The binder covers a largely helical surface of a bacterial DUF1585 domain-containing protein. Aromatic and aliphatic side chains form a hydrophobic patch there, accompanied by lysines, arginines and short stretches of loop.

The target sequence is: MDDTELKGVEGLRDYLTQQRKDDFLRQFCKKLLGYALGREVQLSDKPLIDEMIQGLKENQYQVNDAIIRIVTSKQFRYIRGRDLIVQD

The starting design is a 90-residue minibinder: SNPPSSSALSPAEAARRAEIIRQLREVKKRLRRKLERNPGNPEIRRRTRALIGIADDLIDFMEENPDEPLTVMQLGMIEFFLELAAEVLQ

Predicted starting complex, target first:
Amino acid sequence: MDDTELKGVEGLRDYLTQQRKDDFLRQFCKKLLGYALGREVQLSDKPLIDEMIQGLKENQYQVNDAIIRIVTSKQFRYIRGRDLIVQD
Amino acid sequence: SNPPSSSALSPAEAARRAEIIRQLREVKKRLRRKLERNPGNPEIRRRTRALIGIADDLIDFMEENPDEPLTVMQLGMIEFFLELAAEVLQ
């Protein structure tokens, strides 16, 4: 019975630690995208930022994965104005 | 020597952390000078300001959590940033 409350304290600490790591990763991805696009990120960029974060988590946090997602994105290719790739 | 005085950090982790902050501050200072030296180039200025922003965010995050060791994720991303900044500052 009381063991559940002890796990609750540890659970809260783990949650806050993971949230800080996720916030850091999100801030890094947002700024990296803003650097690549040359503009402040917008609400419409959230799906790409979410994909960058998830891809990093799935690919051992290799920043190259996030770079590939940026350079293949619609917003990046629009700025470059080259090599349009057919999308669905 | 091995002073176990840091709360959550080993001496090696604390030293690496301090060195990273020092490098980020040095990079930020040089990026500010690059910005000052390029008043008429909007592309250089825009990219330089973005890198200054990343350096600020990294320093702020590390200073908000001074007793936490850096994760493999954070170290890899910091290393990537420092390499990118070094290329820009050549």

The binder meets the target mainly through its second and third helices. All structures and mutational effects described here are computational predictions rather than measurements. Each design is made from the best one so far, called the template, and compared with it.

The first design changes leucine 51 to glutamine and aspartate 57 to leucine, both in the binder's second helix. Leu51 rests against the target's Tyr35, while Asp57 forms a salt bridge with its Lys31. Together the mutations are predicted to impair binding, and no reliable bound arrangement emerges. Either the loss of a hydrophobic contact or the removal of a charge pair could be responsible. The starting design remains the template.

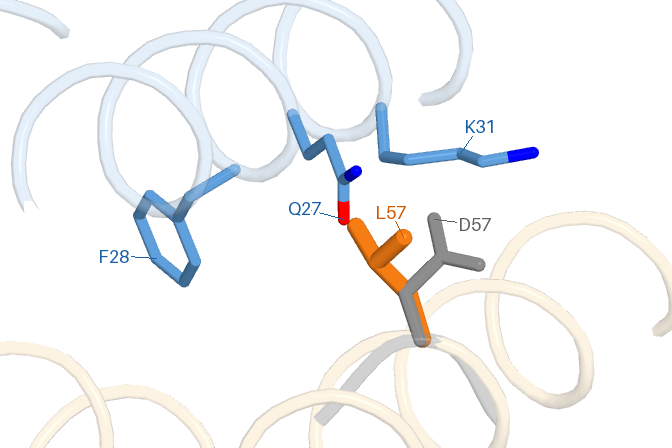
Aspartate 57 (gray) to leucine (orange), overlaid on the template's pose, with target residues Gln27, Phe28 and Lys31 in blue. Dashes in these pictures mark polar contacts in a single prediction; the description keeps to bonds found in a majority of the models.

In the same helix, Ile54 lies against the target's Phe28 and Lys31. When isoleucine 54 is mutated to tyrosine, predicted affinity falls, and the binder can no longer be placed with confidence. A large, rigid phenol ring probably fits poorly into a space that accommodates a compact aliphatic group.

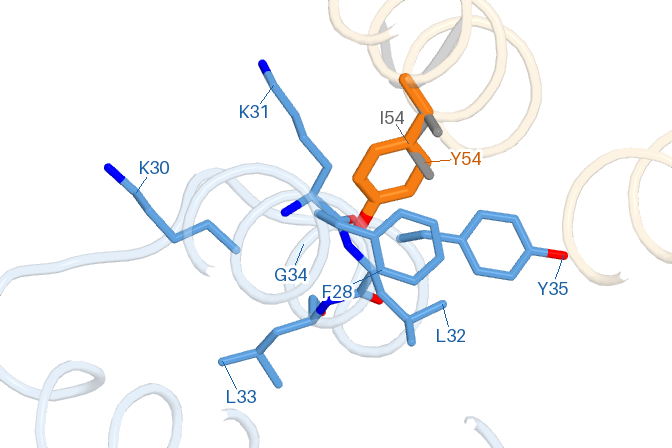
Isoleucine 54 to tyrosine, overlaid on the template's pose, near target residues including Phe28, Lys31 and Tyr35.

Alanine 50 to asparagine enlarges a second-helix residue that touches only Tyr35 of the target. The predicted effect is positive, and this design becomes the template. Asn50 reaches the target's Gly34 as well as Tyr35, and the binder's Arg46 gains a contact with target Arg39. Because glycine leaves its backbone exposed, a modestly larger polar side chain may cover surface that alanine cannot reach.

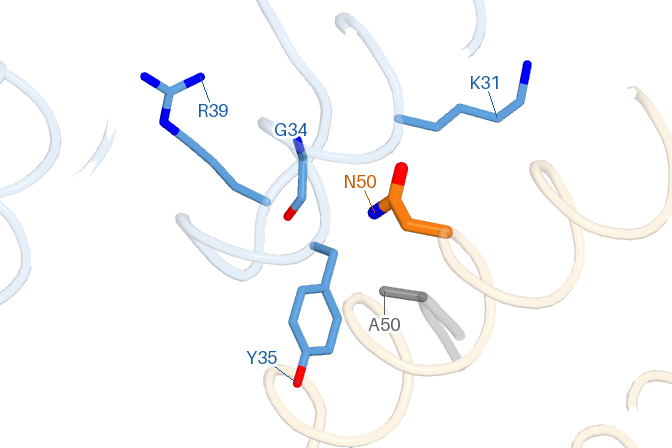
Alanine 50 to asparagine, with target residues Lys31, Gly34, Tyr35 and Arg39.

Met77, in the binder's third helix, now sits among the target's Phe24, Leu25, Phe28, Tyr61 and Val63. Changing methionine 77 to leucine is predicted to be severely damaging, leaving no dependable model of the complex. Both residues are hydrophobic, so shape is the likely issue: methionine's flexible, unbranched chain can thread between neighbors where a shorter, forked one may not.

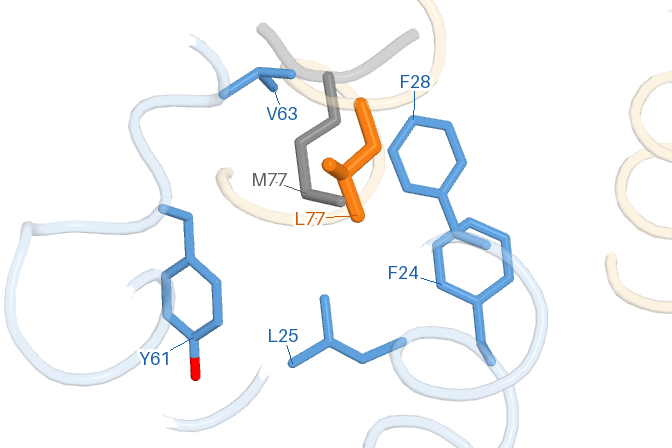
Methionine 77 to leucine, among target residues Phe24, Leu25, Phe28, Tyr61 and Val63.

Arginine 46 to isoleucine alters the second helix where it meets Gly38 and Arg39 in a target loop. Predicted affinity rises sharply, and Ile46 joins Asn50 in the template. The new side chain has the same partners as the old, so the gain may lie in the nature of the contact. Isoleucine offers a compact nonpolar surface without holding a positive charge beside the target's arginine.

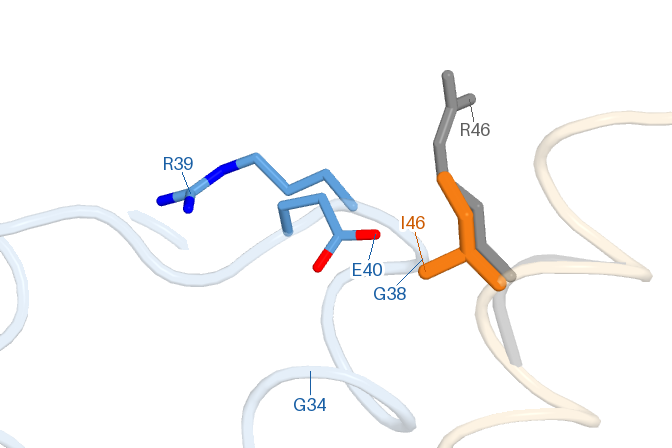
Arginine 46 to isoleucine, with target residues Gly34, Gly38, Arg39 and Glu40.

From the third helix, Leu84 leans on the target's Tyr35. Leucine 84 to methionine is predicted to be tolerated, with no clear gain. Methionine keeps that contact and extends to target Leu32, but its greater flexibility may offset the added packing. The template retains leucine.

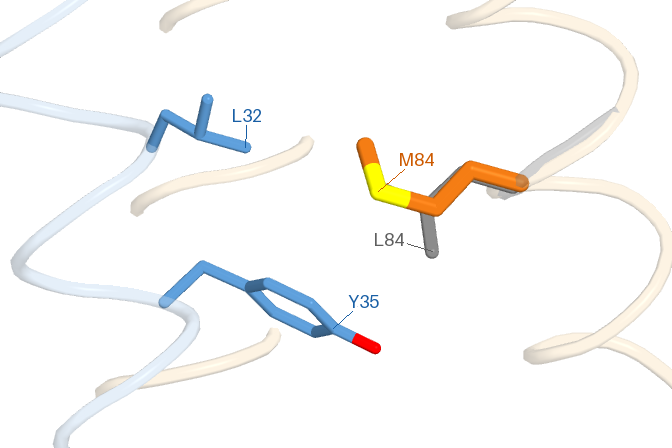
Leucine 84 to methionine, beside target residues Leu32 and Tyr35.

The next design changes isoleucine 46 to proline, at the contact with the target's Gly38 and Arg39. The predicted effect is negative. Pro46 touches Gly38 but not Arg39, although the binder's Phe80 picks up target Leu32. Proline's shorter reach and its tendency to disturb helices are both plausible causes, and isoleucine stays.

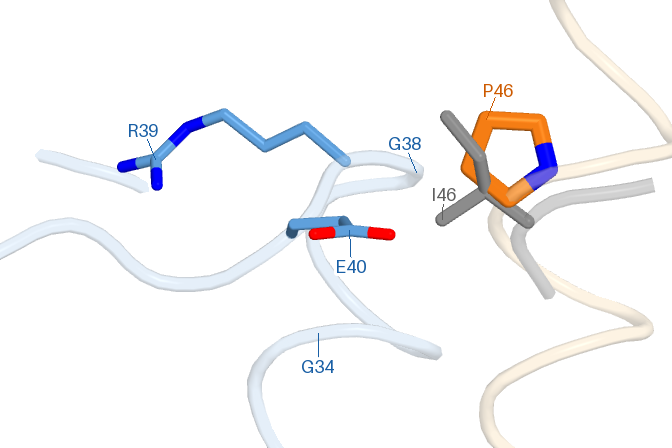
Isoleucine 46 to proline, with target residues Gly34, Gly38, Arg39 and Glu40.

At the end of the second helix, the template's Glu64 forms a salt bridge with target Arg20. Mutating glutamate 64 to valine leaves predicted binding about the same, and the mutation is not kept. Valine makes no persistent contact with the target, suggesting that the bridge contributes little, as is common for charge pairs exposed to water.

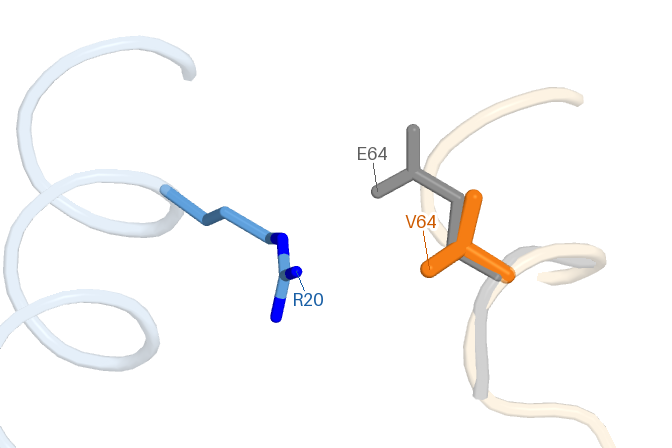
Glutamate 64 to valine, with the target's Arg20.

Asparagine 50 to arginine replaces a residue that now nestles against the target's Lys31, Gly34 and Tyr35. This is predicted to impair binding greatly. Arginine keeps those partners and even adds a salt bridge to target Glu40, while the binder's Met77 loses touch with target Val63. Its bulk may shift the binder, or its charge may be unwelcome near Lys31, at a cost the new bridge does not repay.

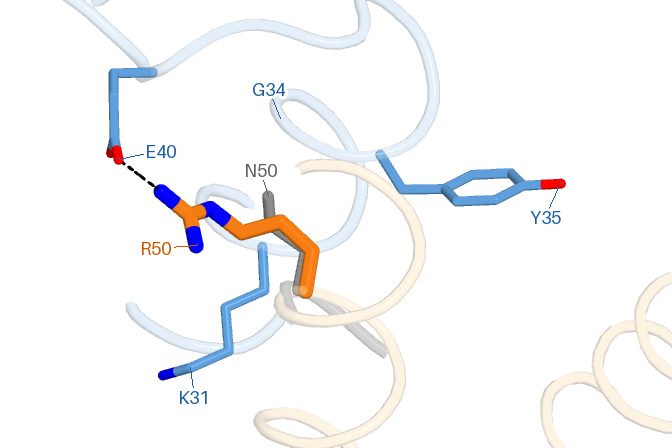
Asparagine 50 to arginine, with target residues Lys31, Gly34, Tyr35 and Glu40.

Glutamate 64 to aspartate shortens the side chain that pairs with the target's Arg20 while preserving its charge. The predicted effect is neutral, and the template is unchanged. Like valine, aspartate has no lasting contact with the target, which strengthens the inference that this salt bridge is dispensable.

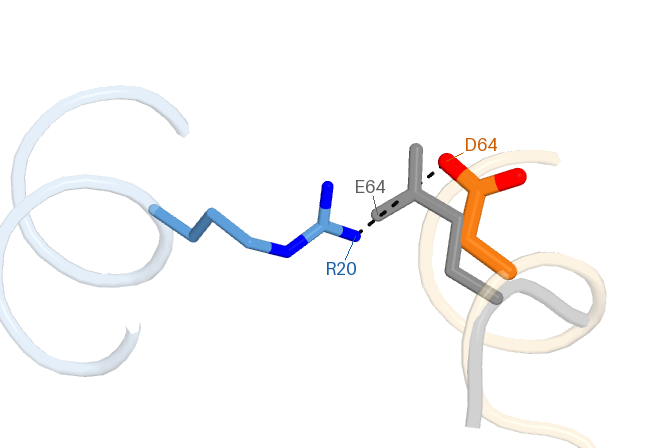
Glutamate 64 to aspartate, with the target's Arg20.

Ser10 lies in a loop near the binder's amino terminus and does not consistently touch the target. With serine 10 changed to threonine, predicted affinity holds steady. Threonine does not engage the target either, so its extra methyl group probably has little to influence. Serine is retained.

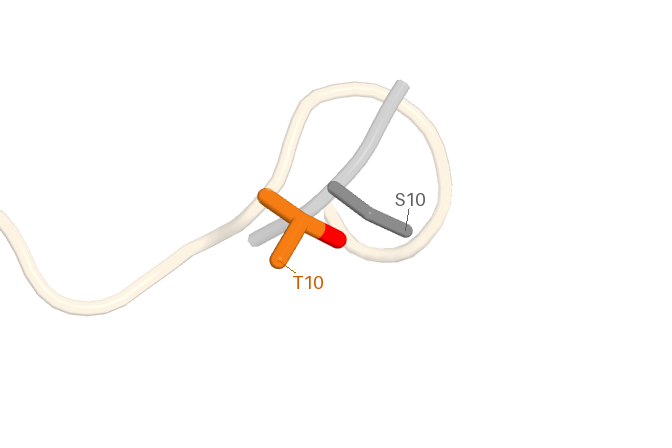
Serine 10 to threonine, with no target residue near enough to be shown.

Another design combines isoleucine 54 to methionine with phenylalanine 61 to tyrosine, both in the second helix. Ile54 contacts the target's Phe28 and Lys31, and Phe61 its Lys21 and Phe24. The combination is predicted to be damaging. All these contacts survive, Tyr61 adds target Arg20, and the binder's Phe80 adds target Leu32. The contacts therefore do not explain the decline, and neither mutation can be blamed alone.

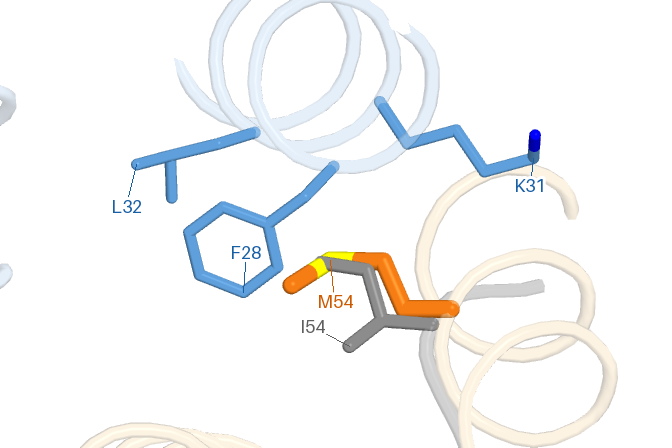
Isoleucine 54 to methionine, with target residues Phe28, Lys31 and Leu32.

Asparagine 50 to valine puts a nonpolar group at the position facing the target's Lys31, Gly34 and Tyr35. Predicted affinity falls steeply, and the binder's placement becomes uncertain. Lost polarity alone seems an insufficient explanation, since the starting design docks with alanine here. More likely, valine's branching next to the backbone crowds the target or strains the binder's helix.

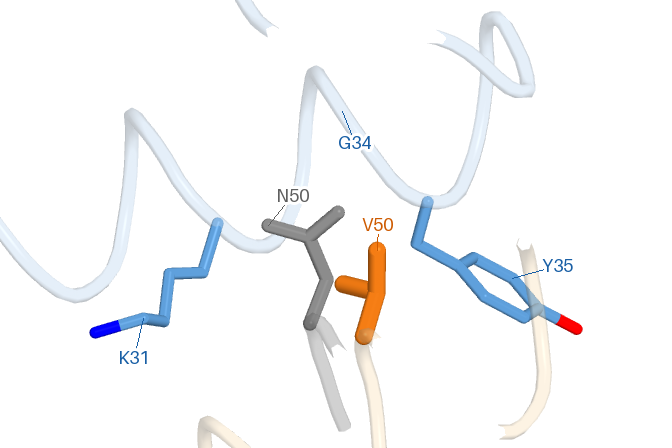
Asparagine 50 to valine, with target residues Lys31, Gly34 and Tyr35.

The adjacent Leu51 presses on the target's Tyr35, and leucine 51 to isoleucine moves its branch point without changing its size. The mutation is predicted to impair binding. Ile51 still meets Tyr35, but in the binder's third helix Met77 loses target Val63 and Phe80 gains target Leu32. Leucine's particular shape may help to seat the helices on the target.

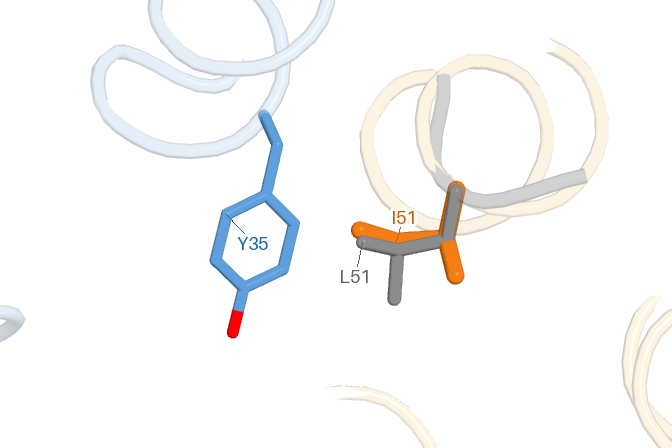
Leucine 51 to isoleucine, beside the target's Tyr35.

Glycine 53 to glutamine, in the second helix, is paired with phenylalanine 80 to tryptophan, in the third. Gly53 only grazes the target's Lys31, while Phe80 lies against its Val63 and Ile67. The predicted effect is strongly negative. Gln53 now rests on Lys31, and Trp80 keeps the old partners while adding target Leu32 and a hydrogen bond to target Asn64. These richer contacts do not account for the result, though the extra bulk at either site could disturb the fit.

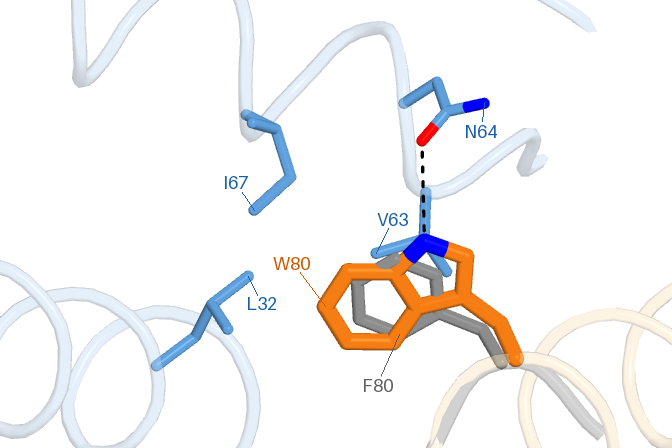
Phenylalanine 80 to tryptophan, with target residues Leu32, Val63, Asn64 and Ile67.

Phenylalanine 61 to lysine comes together with glutamate 68 to tyrosine. Phe61 touches the target's Lys21 and Phe24, whereas Glu68, in the loop between the binding helices, has no regular partner in this template. The pair is predicted to be tolerated without benefit and is not adopted. Lys61 keeps only Phe24, and Tyr68 remains disengaged. Elsewhere, the binder's Met73 and Phe80 gain target Phe24 and Leu32 respectively, while Met77 loses target Val63. These gains and losses may roughly cancel.

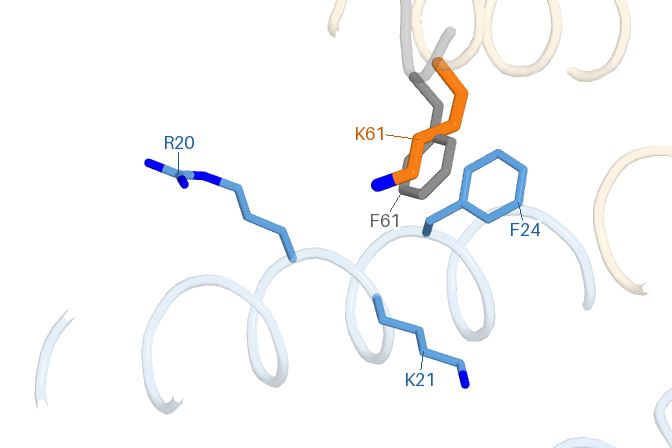
Phenylalanine 61 to lysine, with target residues Arg20, Lys21 and Phe24.

Leucine 58 to serine, in the second helix, accompanies methionine 73 to histidine, in the third. Leu58 contacts the target's Phe24, and Met73 its Tyr61. The combination is predicted to improve binding, and both mutations enter the template. Ser58 merely brushes Phe24, His73 lies against the target's Gln60 and Tyr61, and the binder's Phe81 now reaches target Phe28. Histidine may suit the partly polar loop, or the smaller serine may let the helices settle differently, but their contributions cannot be separated.

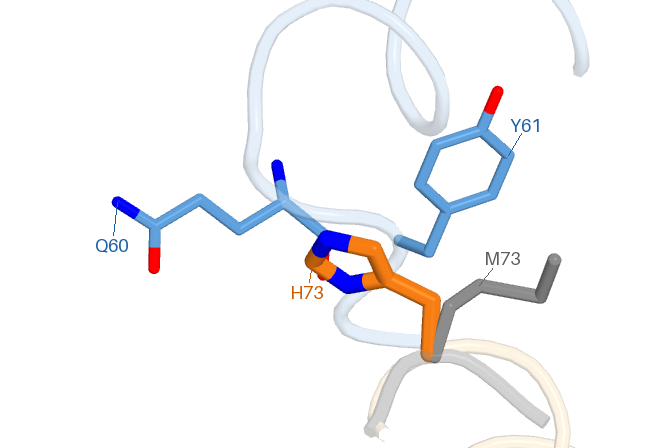
Methionine 73 to histidine, with target residues Gln60 and Tyr61.

This design is the best overall, carrying arginine 46 to isoleucine, alanine 50 to asparagine, leucine 58 to serine and methionine 73 to histidine. Its interface is modelled with confidence, and its predicted binding is far better than that of the starting design.

Its sequence is: SNPPSSSALSPAEAARRAEIIRQLREVKKRLRRKLERNPGNPEIRIRTRNLIGIADDSIDFMEENPDEPLTVHQLGMIEFFLELAAEVLQ

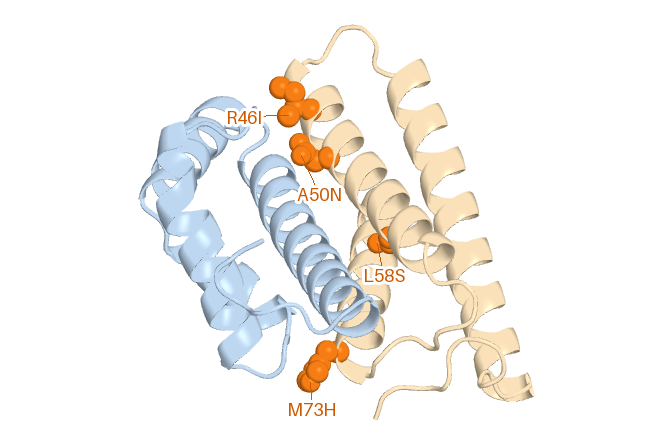
The final complex, with the target in pale blue, the binder in pale orange and side chains that differ from the start as orange spheres.

Against this target, the predictions favor a pair of helices with closely fitted hydrophobic side chains. The binder's flexible Met77 occupies the cluster around target Leu25, Phe28, Tyr61 and Val63. Compact Ile54 meets target Phe28 and Lys31, Leu51 and Leu84 cover target Tyr35, and the rings of Phe80 and Phe81 extend the packing. Toward the target's Gly34 and the loop beyond it, the preferred residues are a modestly sized asparagine at binder position 50 and a nonpolar isoleucine at 46. Ser58 and His73 are favored as a pair, and Asp57 retains its salt bridge to target Lys31, although its individual value is untested.

The predictions argue against arginine or proline at binder position 46, arginine or valine at 50, tyrosine at 54, and enlarging 53 and 80 together. Even conservative exchanges, to isoleucine at 51 or leucine at 77, are disfavored, whereas positions 10, 64 and 84 allow some latitude. On this surface, side-chain shape at the central positions appears to matter more to predicted binding than extra contacts or peripheral salt bridges.